The target was a bacterial phasin domain-containing protein.

Target sequence: MSIDISKVFKDMANIAGQSLQGEGVELGDEFRSALERNKASIAELVEARTFGDINQEDFDVEIAREKEVLQAELIGLEIAGKAAVQKAVNSAMNVLSSAVSAAL

Starting minibinder sequence: SPAEEQLFREYLVMFEGQLEAAERIIARVERRGSFTPSERIALRVLLGALGRFEGVLLEYQRKNGVTDPEADALFGSKERLKRDAAAVRERFQ

Predicted starting complex, target first:
Amino acid sequence: MSIDISKVFKDMANIAGQSLQGEGVELGDEFRSALERNKASIAELVEARTFGDINQEDFDVEIAREKEVLQAELIGLEIAGKAAVQKAVNSAMNVLSSAVSAAL
Amino acid sequence: SPAEEQLFREYLVMFEGQLEAAERIIARVERRGSFTPSERIALRVLLGALGRFEGVLLEYQRKNGVTDPEADALFGSKERLKRDAAAVRERFQ
């Protein structure tokens, strides 16, 4: 893989943690845990895109589905914090998207 | 609460959409008789995502002590999907 995926996941966790600072330590830890649960699927998609096994359009579709899952895991059914979680997930996914784009 | 139930319904719509996406992949593979690399990856990723999403929905049912017939039907469809996915992978490797 031409991307350092471990560094990308660390950067995702860090930027999301910054977005969640006002929501308490627990939500930041929950983000990290949810990212760990989704990490294998995201890494597989990133690898497939960078090796050319999947085109950009298909990558974007599948990443959007992984984003749905990550948001659902973090928000659960708690309406409080929904906006903060959505912002944190968006920031993390922008880190991922930028890294993939740079490696292509 | 009504807000929580609405969010649960939104998650069911998303779950169904992902389930349908996986079912469409299986249908294409069965019709063509082969996987593309994209289809093989997408099906594997979708099955994992559905499992994680199901966990969220099951936790709601557990915490609220409720059974939802729509959710149960979708969970059954996901289990059938897993069997169908295994079958096409066996047949068209």

All structures and binding effects described here were predicted by computation, and none was measured.

The first variant combined S38→E and Y60→H, both in binder helix 2, and was inferior by the score to the starting design, which remained the reference. S38 had hydrogen-bonded to target D58; the longer E38 reached target I54 but put a negative charge beside D58. Y60 had rested against target L77, whereas H60 found no lasting partner. Either charge repulsion or lost packing could have been responsible.

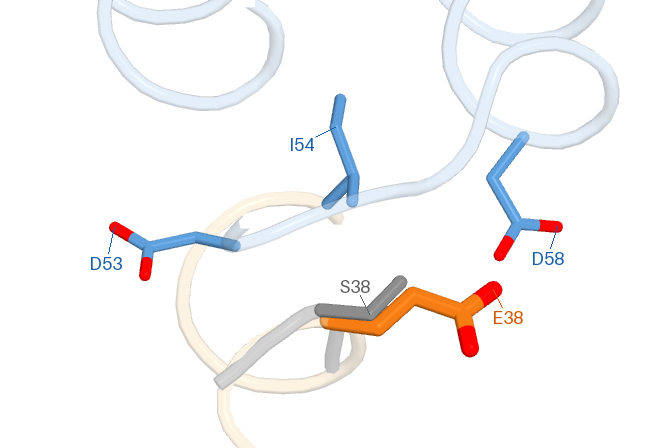
S38→E with target D53, I54 and D58, showing the old side chain in gray, the new one in orange and target residues in blue. These views use one predicted model apiece and draw its polar contacts as dashes; a bond that most other predictions lack is treated as absent in the text.

R52→H, in helix 2, proved far inferior by the score. The arginine had packed against target R37, N38 and E73, hydrogen-bonded to N38 and S41, and formed a salt bridge with E66. Histidine kept none of this, and the binder adopted a different pose. A shorter, mostly neutral ring probably could not span this polar patch or complement its acid.

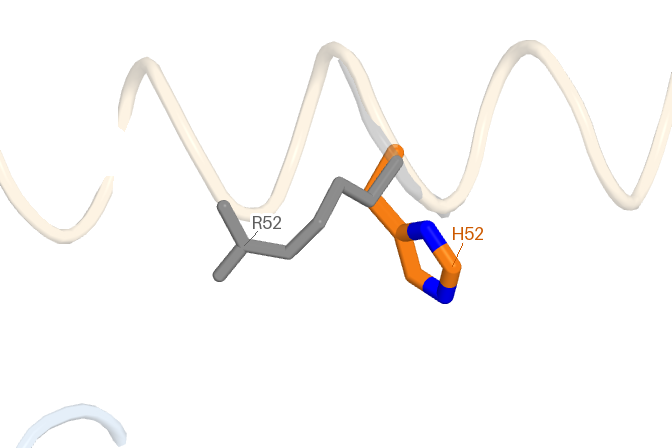
R52→H with the old binder laid onto the new pose and no target residue near enough to draw.

Pairing L7→D in helix 1 with E59→H in helix 2 gave a variant superior by the score, and it became the reference. Binder position 7 exchanged hydrophobic contact with target I79 for a salt bridge to target K82. E59 had lacked a steady partner, and H59 only grazed target G76. The new charge pair seemed the likelier benefit, although neither edit was tested alone. The gain came despite binder E4 now lying near the similarly charged target E78.

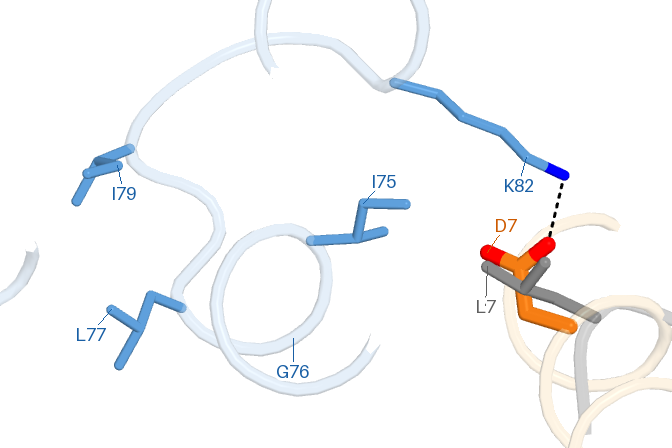
L7→D with target I75, G76, L77, I79 and K82.

With R52→Y in helix 2, the design was far inferior to the new reference by the score. Arginine had been hydrogen-bonding to target N38 and S41 and pairing with E66, but the tyrosine variant could not be placed reliably on the target. Tyrosine is large and can hydrogen-bond, so the result suggested that this site also needed arginine's charge or flexible reach.

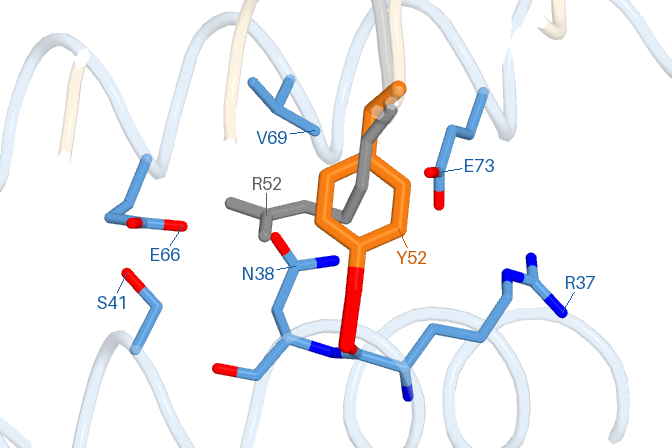
R52→Y with target R37, N38, S41, E66, V69 and E73.

The helix 1 edit Y11→F was superior by the score and was carried into the reference. Tyrosine had lain against target A72; phenylalanine kept that contact and also met target I75. Since only a hydroxyl was removed, a fully nonpolar ring apparently suited these hydrophobic side chains better, perhaps because no polar group had to be shielded from water.

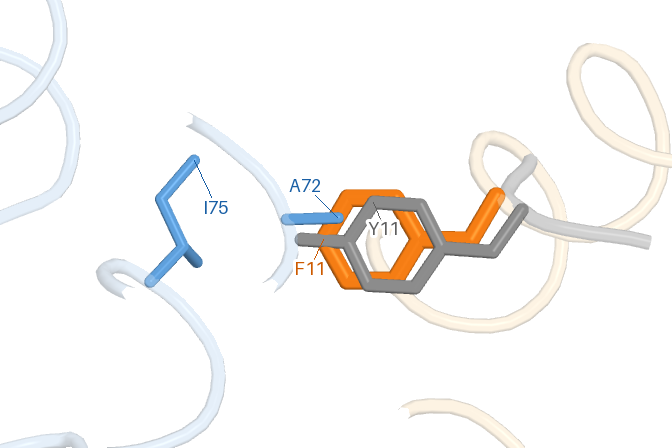
Y11→F beside target A72 and I75.

F53→L and H59→E, made together in helix 2, were inferior by the score. F53 had covered target V69 and A72, while the smaller leucine reached only V69. Binder position 59 stayed marginal, brushing target L77 instead of G76. Elsewhere, binder Q18 lost its hydrogen bonds to the target, and binder V56 lost contact with target A72. Reduced bulk at position 53 may have loosened the surrounding fit, but its effect was not separated from the reversal at 59.

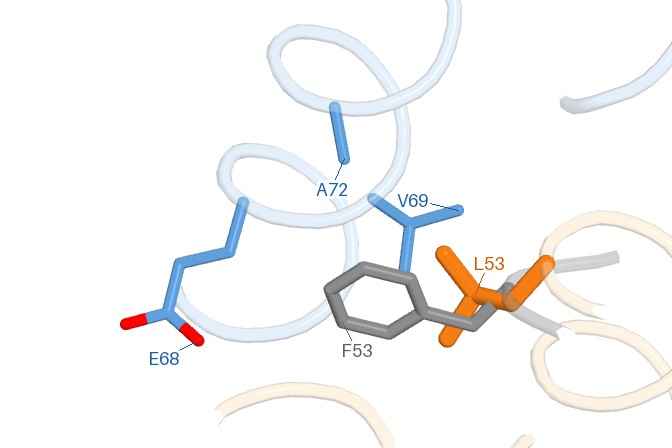
F53→L with target E68, V69 and A72.

By the score, V56→H in helix 2 was far inferior to the reference. Valine had fitted against target A72 and E73, whereas histidine touched only E73, and binder R52 no longer lay against target R37. The larger, more polar ring was probably a poor match for a spot that a compact hydrophobic side chain had filled.

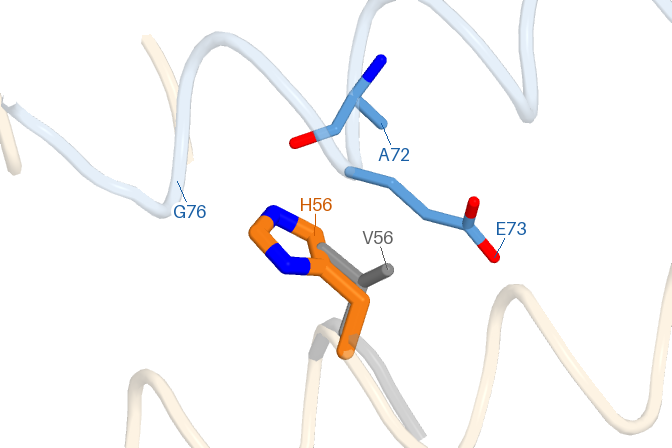
V56→H with target A72, E73 and G76.

A variant carrying F53→V and V56→K, both in helix 2, came out far inferior by the score. The original pair had packed across target V69, A72 and E73. Now the binder sat differently, with V53 making no persistent contact and K56 forming a salt bridge to target E44. Shrinking one hydrophobic residue and charging the other probably removed support for the original pose, and the new charge pair did not make up for it.

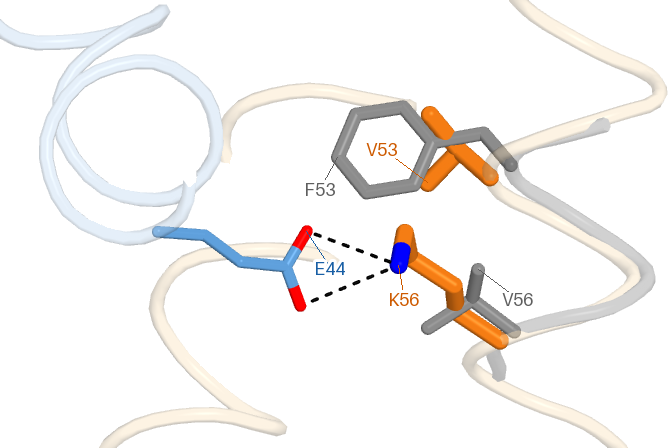
V56→K and F53→V with target E44, the old binder laid onto the new pose.

A21→F in helix 1 was then combined with V56→K in helix 2, and the result was far inferior by the score. In the reference, A21 had just skimmed target R65 and V56 had contacted target A72 and E73. The variant gave no dependable pose from which to read new contacts. This fitted a preference for a small nonpolar residue at position 56, though added bulk at 21 could also have hurt.

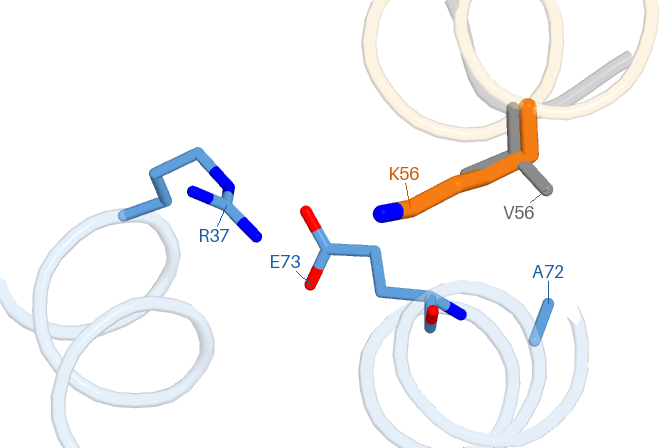
V56→K with target R37, A72 and E73, the variant laid onto the earlier design's pose.

L12→K, in helix 1, left the score about level and was not retained. Neither leucine nor lysine made a sustained contact with the target. The position apparently lay outside the binding surface, which would explain why a switch from hydrophobic to charged mattered so little.

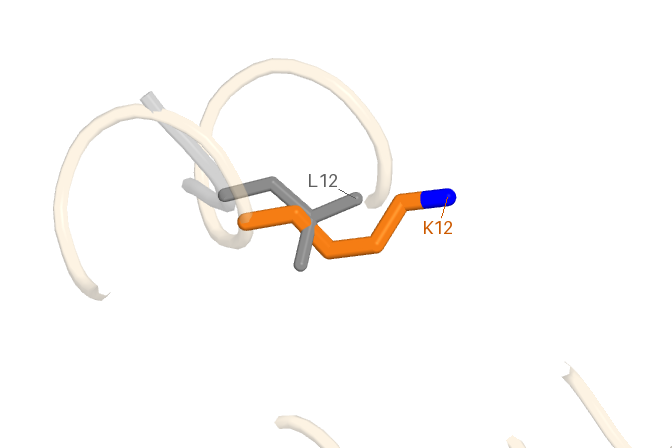
L12→K, with no target residue close enough to be shown.

The variant with A42→R in helix 2 was superior by the score and took over as the reference. Alanine had scarcely reached target E62. Arginine lay along target D58 and E62 and formed salt bridges with them, so its length and positive charge appeared to suit this acidic stretch of helix. That seemingly outweighed its proximity to the positive target R65 and the loss of contact between binder V45 and target E66.

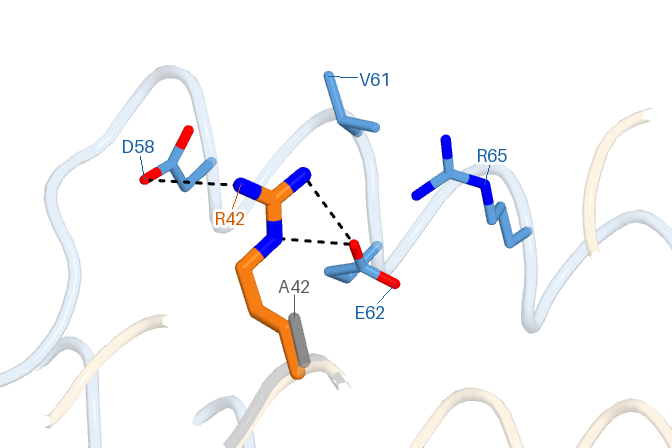
A42→R with target D58, V61, E62 and R65.

Q18→D in helix 1 made the design far inferior by the score. Glutamine had packed against target R65 and hydrogen-bonded to its backbone and to target E68. Aspartate still touched R65 and gained a salt bridge to it, but gave up those hydrogen bonds and brought a negative charge close to E68. Between oppositely charged target residues, a neutral amide that could both donate and accept hydrogen bonds was probably the better fit.

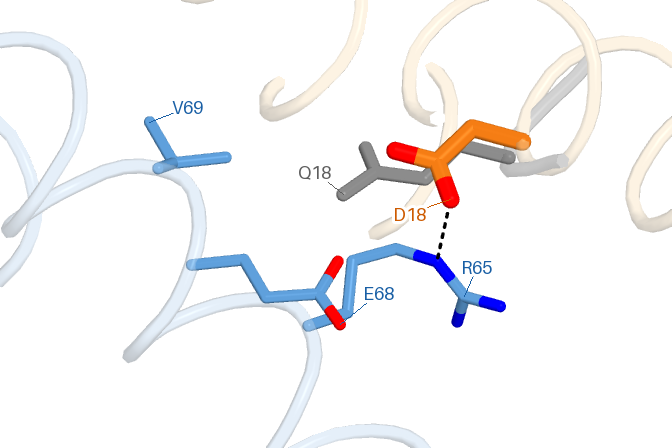
Q18→D among target R65, E68 and V69.

The score was roughly unchanged by R44→Y in helix 2, and the reference kept its arginine. A salt bridge to target E44 gave way to tyrosine packing against the same residue, while binder V45 gained contact with target S41. Either the added packing compensated or this salt bridge had contributed little.

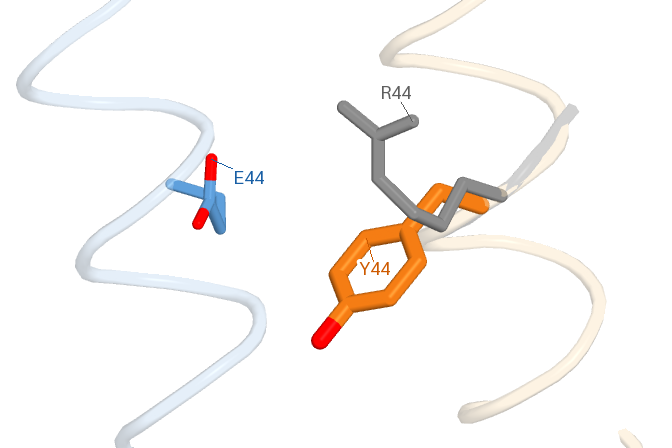
R44→Y beside target E44.

Together, the helix 2 edits R42→K and F53→R were far inferior by the score. R42 had paired with target D58 and E62, and F53 had covered target V69 and A72; the variant's placement was too uncertain to assign contacts. Lysine preserved the charge at 42, whereas arginine at 53 introduced a charge opposite a nonpolar patch. Chemistry therefore pointed more toward position 53, but this variant could not apportion the loss.

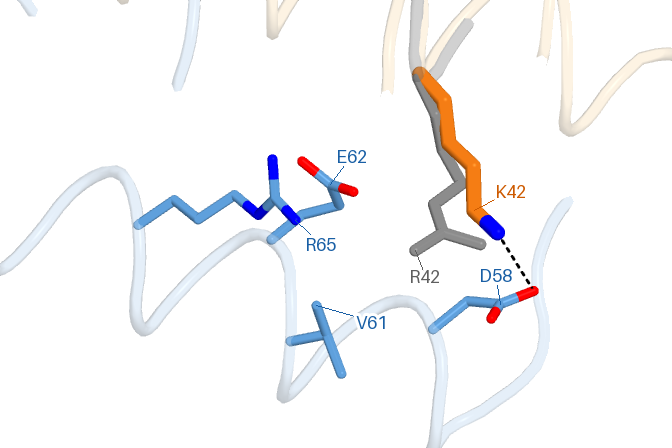
R42→K with target D58, V61, E62 and R65.

L46→F, in helix 2, yielded a variant far inferior by the score. Both side chains rested against target R65, but with phenylalanine present, binder Q18 lost its hydrogen bond to the R65 backbone. Binder R24 also no longer lay near R65, and binder V45 gained contact with target E44. The rigid ring may have disturbed the fit around R65, although these modest shifts did not fully explain so large a loss.

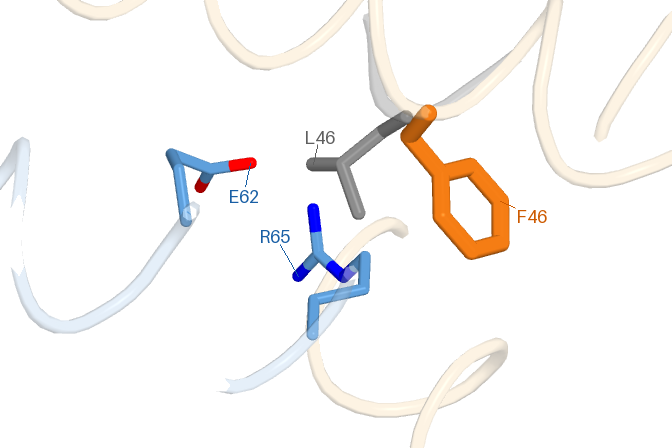
L46→F with target E62 and R65.

Combining M14→Y in helix 1 with I41→N in helix 2 left the design far inferior by the score. M14 had lain against target E68, and I41 against target E44 and A48. No trustworthy pose emerged for the variant. Tyrosine may have been too bulky to replace flexible methionine, or asparagine too polar to replace isoleucine, and neither possibility was isolated.

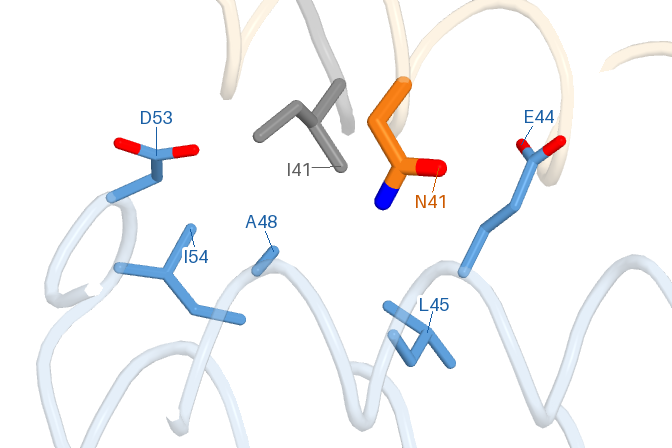
I41→N with target E44, L45, A48, D53 and I54.

The best design overall carried L7→D, Y11→F, A42→R and E59→H. It was far superior to the starting design by the score, and its interface was predicted with confidence.

Final sequence: SPAEEQDFREFLVMFEGQLEAAERIIARVERRGSFTPSERIRLRVLLGALGRFEGVLLHYQRKNGVTDPEADALFGSKERLKRDAAAVRERFQ

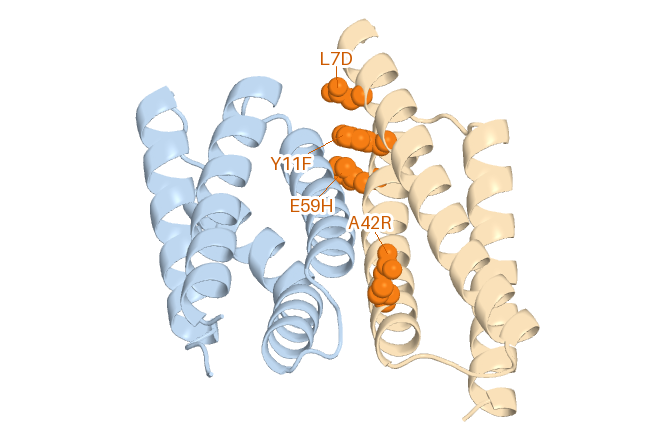
The whole final complex, with the target in pale blue, the binder in pale orange and side chains that differ from the start as orange spheres.

The predictions favored a binder that combined closely fitted nonpolar packing with well-placed polar side chains. On helix 2, they favored arginine at 52 for target N38, S41 and E66, and arginine at 42 for target D58 and E62. On helix 1, they favored glutamine at 18 for the target's R65 backbone and E68, and probably an acid at 7 for target K82, though that edit arrived together with E59→H. Around target V69, A72 and I75, the preferred binder residues were phenylalanine at 11, compact valine at 56 and, judging only from paired edits, phenylalanine at 53. Leucine suited binder position 46, while support for keeping binder M14 and I41 came only from changing them together.

Binder positions 12 and 44 tolerated the replacements tried. The predictions argued against histidine or tyrosine at 52, an acid at 18, an aromatic ring at 46 and larger polar residues at 56. Less certainly, they disfavored a smaller or charged residue at 53 and the combination of an acid at 38, near target D58, with loss of binder Y60. A new salt bridge was not enough to improve predicted binding when it came at the expense of existing hydrogen bonds or the original pose.